# A minibinder interface on mannose-1-phosphate guanylyltransferase 1

The target was bacterial mannose-1-phosphate guanylyltransferase 1.

Target sequence: MKQKLVKYVEKPWGYEKWLAVTDHYALKEIFFKKGERCSFQYHNQKEEHIYILKGKLEVLEDDEHKELHTHIYGPGDIISNPPTFRHRNTALEDTTIIEVSTPHLDDVVRIEDDYNR

Starting binder sequence: QPLLATLRIAIAVVAISDEWERAHPGEGVSAEELARRAAERFGLSPEEREAARRLFENMDYYYDRRRRR

The predicted pose of the binder on its target:
Amino acid sequence: MKQKLVKYVEKPWGYEKWLAVTDHYALKEIFFKKGERCSFQYHNQKEEHIYILKGKLEVLEDDEHKELHTHIYGPGDIISNPPTFRHRNTALEDTTIIEVSTPHLDDVVRIEDDYNR
Amino acid sequence: QPLLATLRIAIAVVAISDEWERAHPGEGVSAEELARRAAERFGLSPEEREAARRLFENMDYYYDRRRRR
Repeated sequence: MKQKLVKYVEKPWGYEKWLAVTDHYALKEIFFKKGERCSFQYHNQKEEHIYILKGKLEVLEDDEHKELHTHIYGPGDIISNPPTFRHRNTALEDTTIIEVSTPHLDDVVRIEDDYNR
Repeated sequence: QPLLATLRIAIAVVAISDEWERAHPGEGVSAEELARRAAERFGLSPEEREAARRLFENMDYYYDRRRRR
């Protein structure tokens, strides 16, 4: 079976390399520059799991009661973002992650965005 | 398809690709050989090894410099 070609997406906080997109999942390598953060956001249908390959990530995230907590993750940690769970990643160091998700590629709702998107 | 099983494959693929580039910069290598190395290091099943091989093939097209000239 032929995989989709890798796509490169520049972001204001870093970049994404799309390693695979199939009918069942999307797979990305994502880089965050030290001191930068993504938008505070959630997804309506997308489920994602993130492995910290390198660096240190501060995550503002919902718990099962939809209450926000801040956690710090390092290499080897796995973070899960179910649908509707609010989250924001802030890189405490240059950070590389691997993300697997359901293939809902445009499913993002930005609550707060440093870049006004 | 279980998302965490796919994540395990991707971790292996990225790790082996990065190691190859550090040890053999600019040198070509087959997706089959990289998949063999990933399977040995990460204990991949034959099915997981084949999934890794496919991902290595896609990454090879992304970084054209891996082809010898």

All structures and outcomes were computed rather than measured, with each effect judged by comparing predicted interfaces.

## The middle of helix 1 and the binder's loops

The first candidate, L7W/L55H, was predicted to bind far worse than the starting design, which served as the reference, the best design so far. Binder Leu7, in helix 1, had nestled against target Tyr51, Ile98 and Val100, while binder Leu55, in helix 3, had rested on target Leu27. The mutant could not be placed on the target with confidence. Tryptophan may have been too bulky and histidine too polar for these hydrophobic surfaces, but their effects could not be separated.

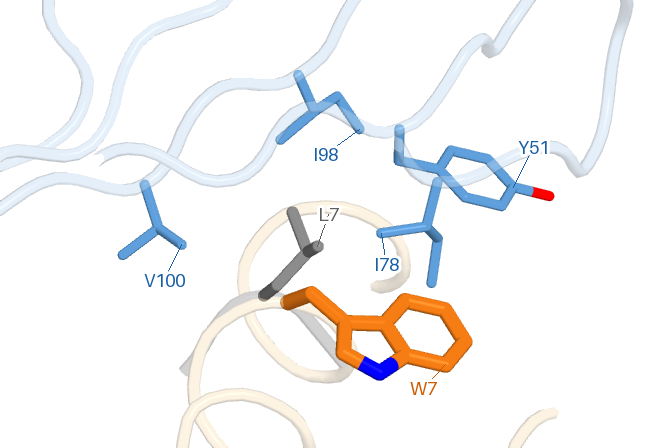
L7W is shown on the earlier pose, with the old side chain in gray, the new one in orange and target Tyr51, Ile78, Ile98 and Val100 in blue. In every panel, a dashed line is a polar contact in that particular model; the text follows the consensus of the predictions, so the two can differ.

With H24R, predicted affinity decreased sharply. Binder His24 lay in a loop and made no lasting contact with the target, yet the arginine version yielded no reliable binding mode. The contacts did not explain this result.

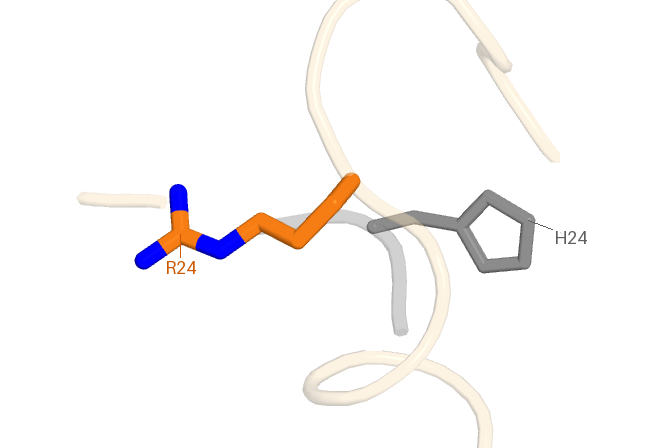
H24R is overlaid on the earlier pose, with no target residue near enough to be drawn.

L7Y/I11L came out far behind in the prediction. Binder Leu7 and Ile11, a helical turn apart, had both leaned on target Tyr51, and without them the binder's placement became uncertain. Both candidates with an aromatic ring at position 7 had now fared badly, which suggested limited room there, although each carried a second mutation.

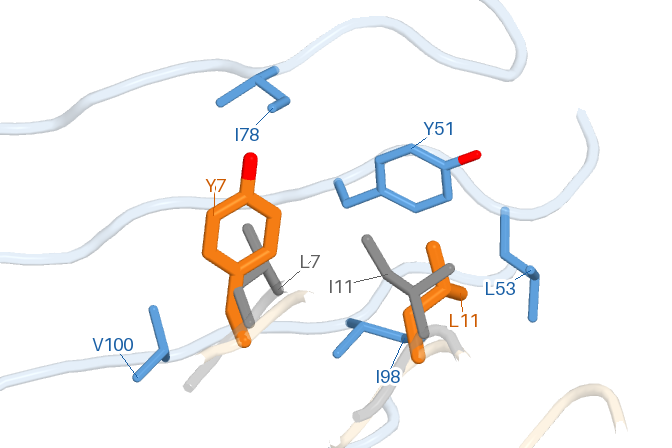
L7Y/I11L is overlaid on the earlier pose beside target Tyr51, Leu53, Ile78, Ile98 and Val100.

The Q1I candidate was a poorer predicted binder than the reference. Neither glutamine nor isoleucine at the binder's N-terminus engaged the target consistently. The pose nevertheless shifted, and binder Val14 moved from target Ile98 to Leu53. That displacement may have mattered, but its link to the mutation was unclear.

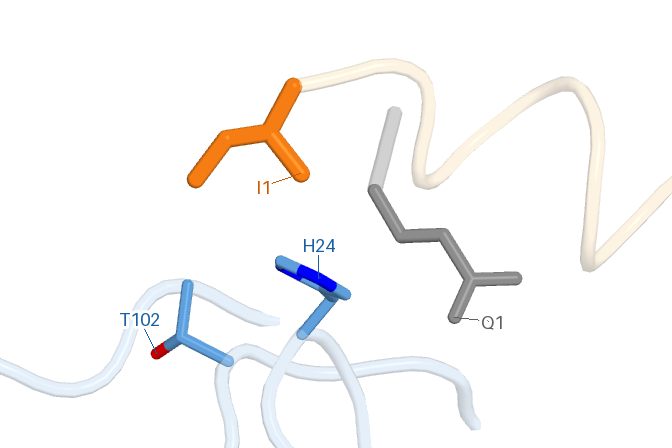
Q1I appears near target His24 and Thr102, with the old binder superimposed on the new pose.

I11Y was expected to give a weaker binder. Where binder Ile11 had simply lain against target Tyr51, the tyrosine kept that contact, added a hydrogen bond to it and reached target Leu53. The pose shifted, bringing binder Val14 against target Leu53, binder Tyr62 against target Lys17 and binder Tyr63 into a hydrogen bond with target Glu29. The larger ring may have bought these contacts at the cost of the overall fit.

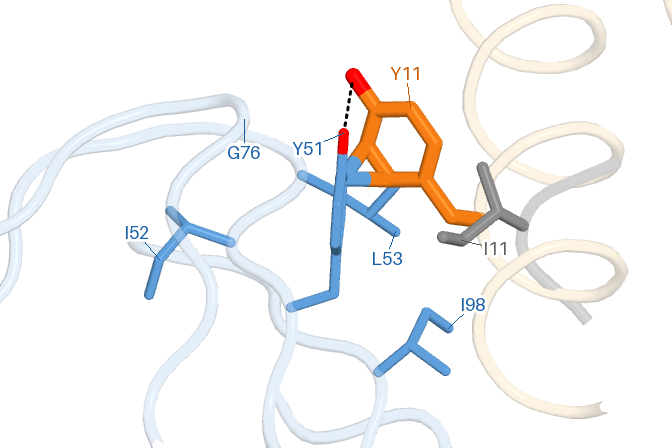
I11Y is shown with target Tyr51, Ile52, Leu53, Gly76 and Ile98.

## Helix 1 against target His49 and Leu27

Predicted affinity decreased greatly with L3E. Binder Leu3 had fitted among target Glu47, His49, Val100 and Ser101, whereas the mutant had no dependable pose. A glutamate here would probably have been partly buried beside the like charge of target Glu47, adding repulsion to the cost of shedding water.

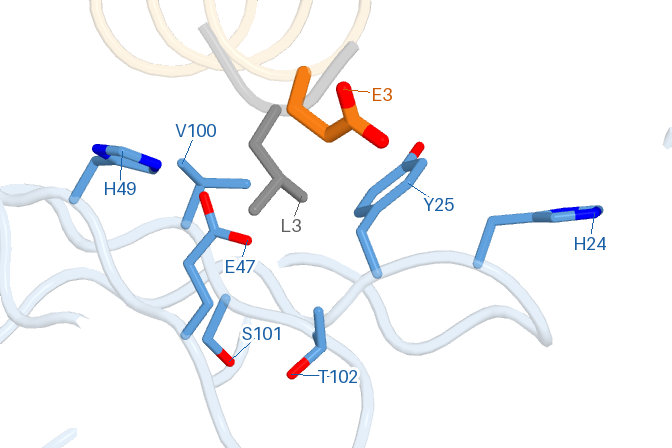
L3E is overlaid on the earlier pose among target residues including Glu47, His49, Val100 and Ser101.

The A10I candidate was predicted to bind much worse. The methyl group of binder Ala10 had met target Leu27, and with isoleucine no convincing complex emerged. An alanine that already touches its partner often marks a close approach, so the larger side chain plausibly held the helix off the target's strands.

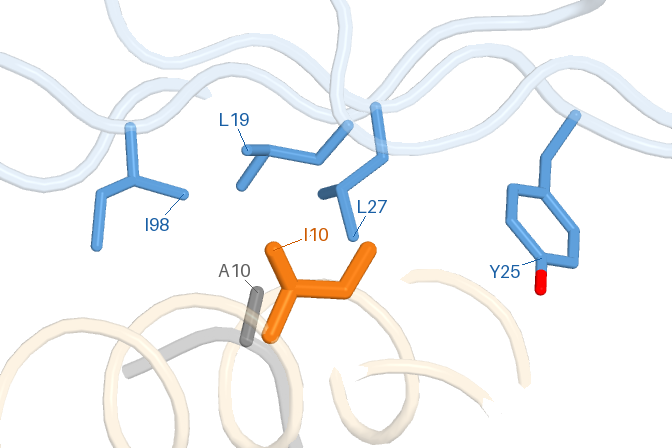
A10I is overlaid on the earlier pose next to target Leu19, Tyr25, Leu27 and Ile98.

L4I came out about level in the prediction. Isoleucine lay against target His49 just as binder Leu4 had, suggesting that this contact tolerated either branching pattern. The starting design remained the reference.

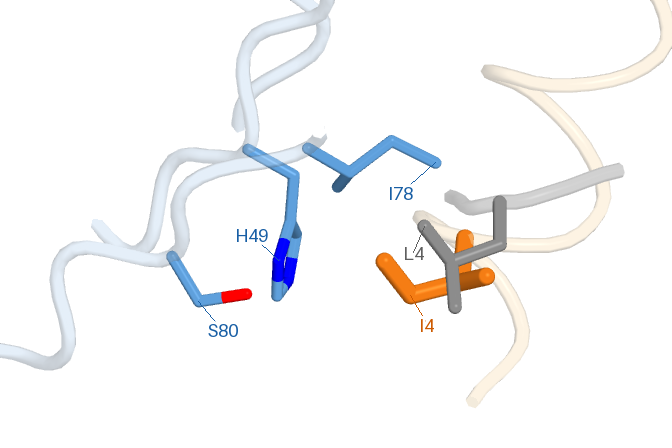
L4I is shown with target His49, Ile78 and Ser80.

## Both helices around target Tyr25 and His49

With N58D, predicted affinity increased greatly, and this candidate became the reference. Binder Asn58, in helix 3, had formed a hydrogen bond to the backbone of target Lys4. The aspartate instead settled against target Thr22 and Tyr25 and hydrogen-bonded to Tyr25. One turn along, binder Tyr62 left target Val6 and gained Trp18, Leu19 and Ala20.

Aspartate is nearly the same size as asparagine, but its carboxylate is a strong acceptor for a tyrosine hydroxyl. The new hydrogen bond may therefore have seated helix 3 in a way that also suited the ring of binder Tyr62.

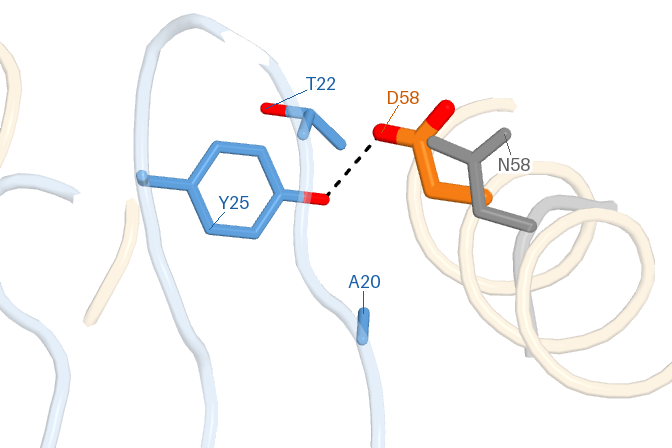
N58D appears with target Ala20, Thr22 and Tyr25, with the old binder superimposed on the new pose.

D58N/Y63P was a far poorer predicted binder than this new reference. The restored asparagine left target Thr22 and Tyr25, touching Gln3 and hydrogen-bonding to the backbones of Lys4 and Leu19 instead. Binder Tyr63 had lain along target Gln3, Lys4 and Leu5, with a hydrogen bond to the Gln3 backbone, whereas proline held no regular contact. The pose shifted, and binder Leu7 and Leu55 lost target His49 and Tyr25, respectively. Undoing N58D probably contributed, given its effect alone, and proline may also have distorted the helix.

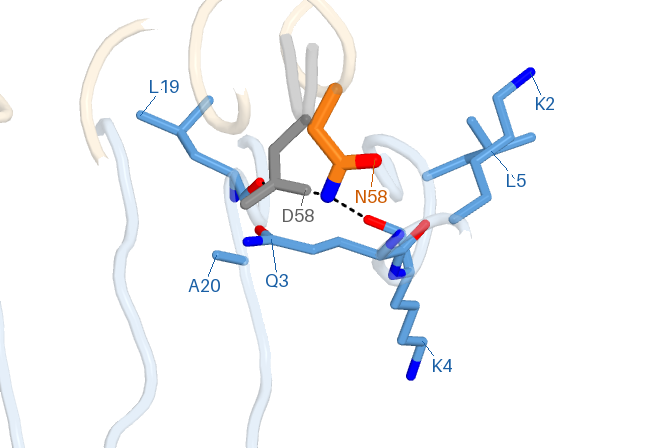
D58N appears with target residues including Gln3, Lys4 and Leu19, with the old binder superimposed on the new pose.

L3V came out far behind the reference in the prediction. Binder Leu3 had spanned target Glu47, His49, Val100, Ser101 and Thr102, but valine reached only Thr102, and the binder adopted a different pose. Together with L3E, this suggested that the site needed both a nonpolar side chain and the reach of leucine.

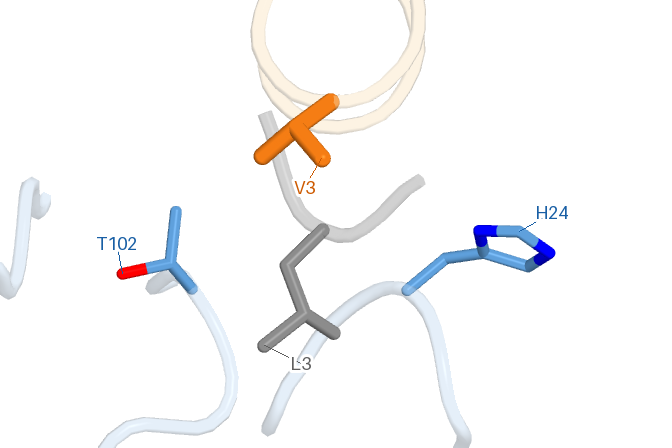
L3V appears near target His24 and Thr102, with the old binder superimposed on the new pose.

The L4Q/D58Y candidate was predicted to bind worse. Binder Leu4 had rested on target His49, while glutamine only grazed His49 and Ser80. At binder position 58, tyrosine exchanged the aspartate's contacts with target Thr22 and Tyr25 for Val6, Leu19, Ala20 and a hydrogen bond to the Val21 backbone. In the shifted pose, binder Leu55 lost target Tyr25, and binder Tyr62 lost target Trp18 and Leu19. The new ring may have competed with Tyr62 for the same surface, though either mutation could have been responsible.

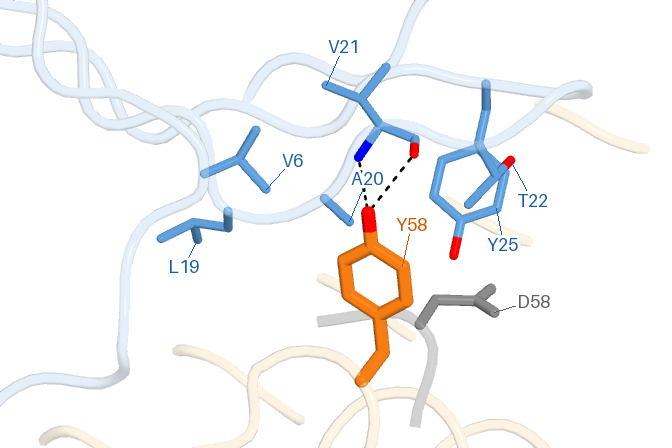
D58Y is shown with target Val6, Leu19, Ala20, Val21, Thr22 and Tyr25.

## The periphery of the interface

Y61E/R66E was predicted to bind better and became the reference, with Asp58 retained. Neither tyrosine nor glutamate at binder position 61 made a persistent target contact. Binder Arg66 had hydrogen-bonded to the backbone of target Leu5 and lain against Val6 and Lys7, whereas glutamate merely brushed Lys7. Meanwhile, binder Arg65 gained a hydrogen bond to the backbone of target Val21. A more negative helix 3 may have suited the target's lysine-rich N-terminal segment, but neither mutation was tested alone.

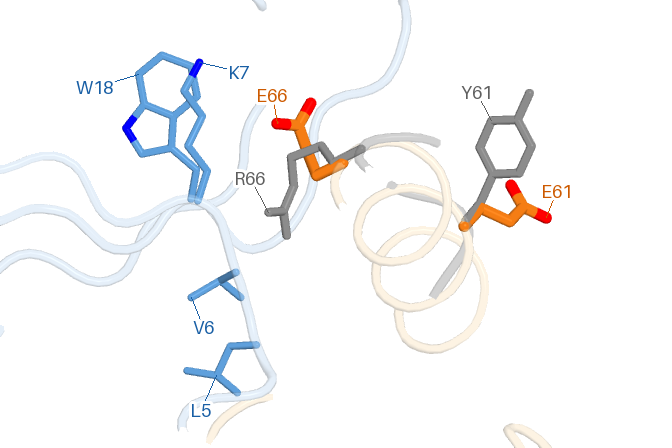
Y61E/R66E is shown with target Leu5, Val6, Lys7 and Trp18.

Predicted affinity was essentially unchanged by G28D/F56Y, and the pair was not carried forward. Binder position 28, in a loop, had no stable target contact before or after. Binder Tyr56 reached target Lys4, where phenylalanine had had no regular partner. Binder Met59 also gained target Leu27, while binder Leu7 lost target Ile50 and binder Leu55 lost target Tyr25. These gains and losses may have cancelled.

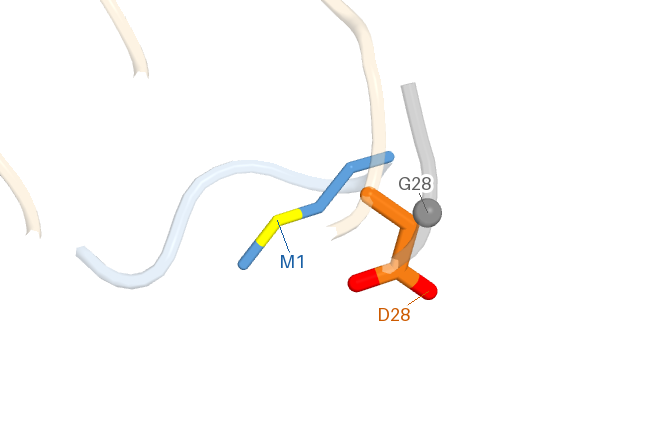
G28D is shown with target Met1.

## The surface between target Leu27 and Tyr51

The L55R candidate was expected to be a much weaker binder. Binder Leu55 had covered target Tyr25 and Leu27, and with arginine the complex could not be modelled reliably. A long, charged side chain probably suited this hydrophobic patch poorly, consistent with the earlier candidate that carried histidine here.

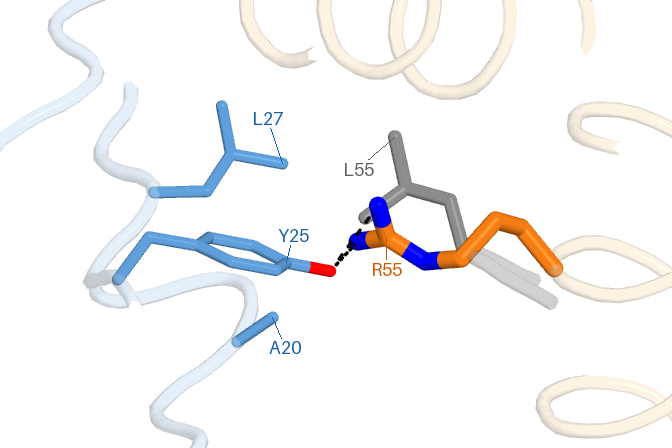
L55R is shown with target Ala20, Tyr25 and Leu27.

I11V was predicted to bind about as well as the reference, which stayed in place. Valine preserved the contact that binder Ile11 had made with target Tyr51. A compact, branched side chain appeared sufficient here, whereas the larger tyrosine had shifted the pose.

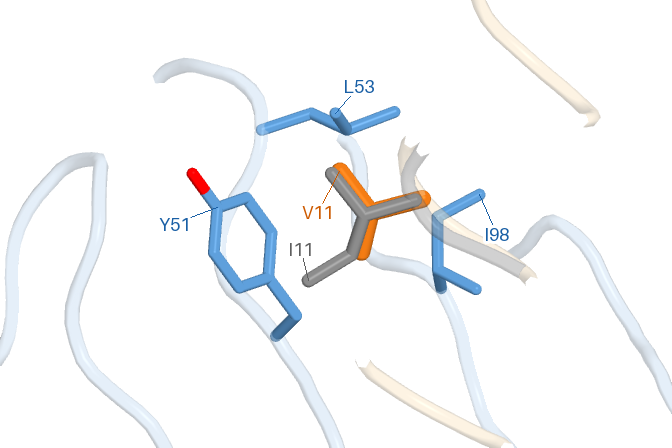
I11V is shown with target Tyr51, Leu53 and Ile98.

## The interface as a whole

The best design overall carried N58D/Y61E/R66E. It came out far ahead of the starting design in the prediction, with a confidently modelled interface.

Final binder sequence: QPLLATLRIAIAVVAISDEWERAHPGEGVSAEELARRAAERFGLSPEEREAARRLFEDMDEYYDRERRR

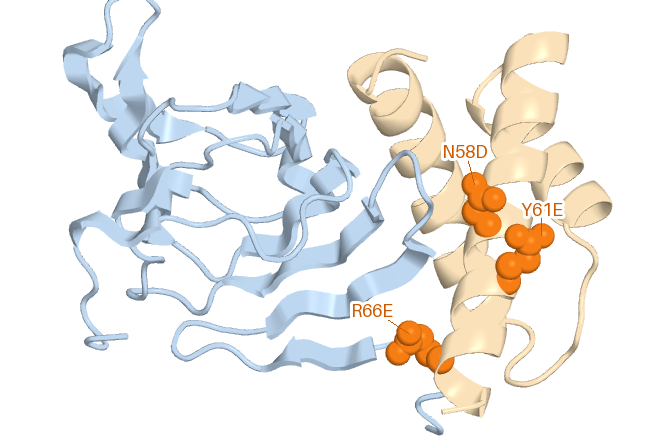
The final complex is shown with the target in pale blue, the binder in pale orange and the side chains changed by N58D/Y61E/R66E as orange spheres.

On helix 1, the predictions favored closely fitted aliphatic side chains: leucine at position 3 between target His49 and Val100, leucine at 7 against target Tyr51 and Ile98, and a small alanine at 10 over target Leu27. Position 4 accepted leucine or isoleucine, and position 11 isoleucine or valine. Binder Thr6 and Val14 also met the target but were never varied, nor was binder Asp18, which sat near the like charge of target Glu29.

On helix 3, they favored hydrophobic leucine at 55 and, most clearly, aspartate at 58, hydrogen-bonded to target Tyr25. Glutamates at 61 and 66 were favored as a pair. Binder Met59, Tyr62, Tyr63 and Arg65 completed this face, though none was tested individually.

The predictions argued against charge at binder positions 3 and 55, a shorter side chain at 3, and added bulk at 10 and 11. Aromatic rings at 7 and 58, glutamine at 4 and proline at 63 also looked unfavorable, but only on the evidence of paired mutations. Even loop positions without lasting target contacts called for caution, since both Q1I and H24R decreased predicted affinity.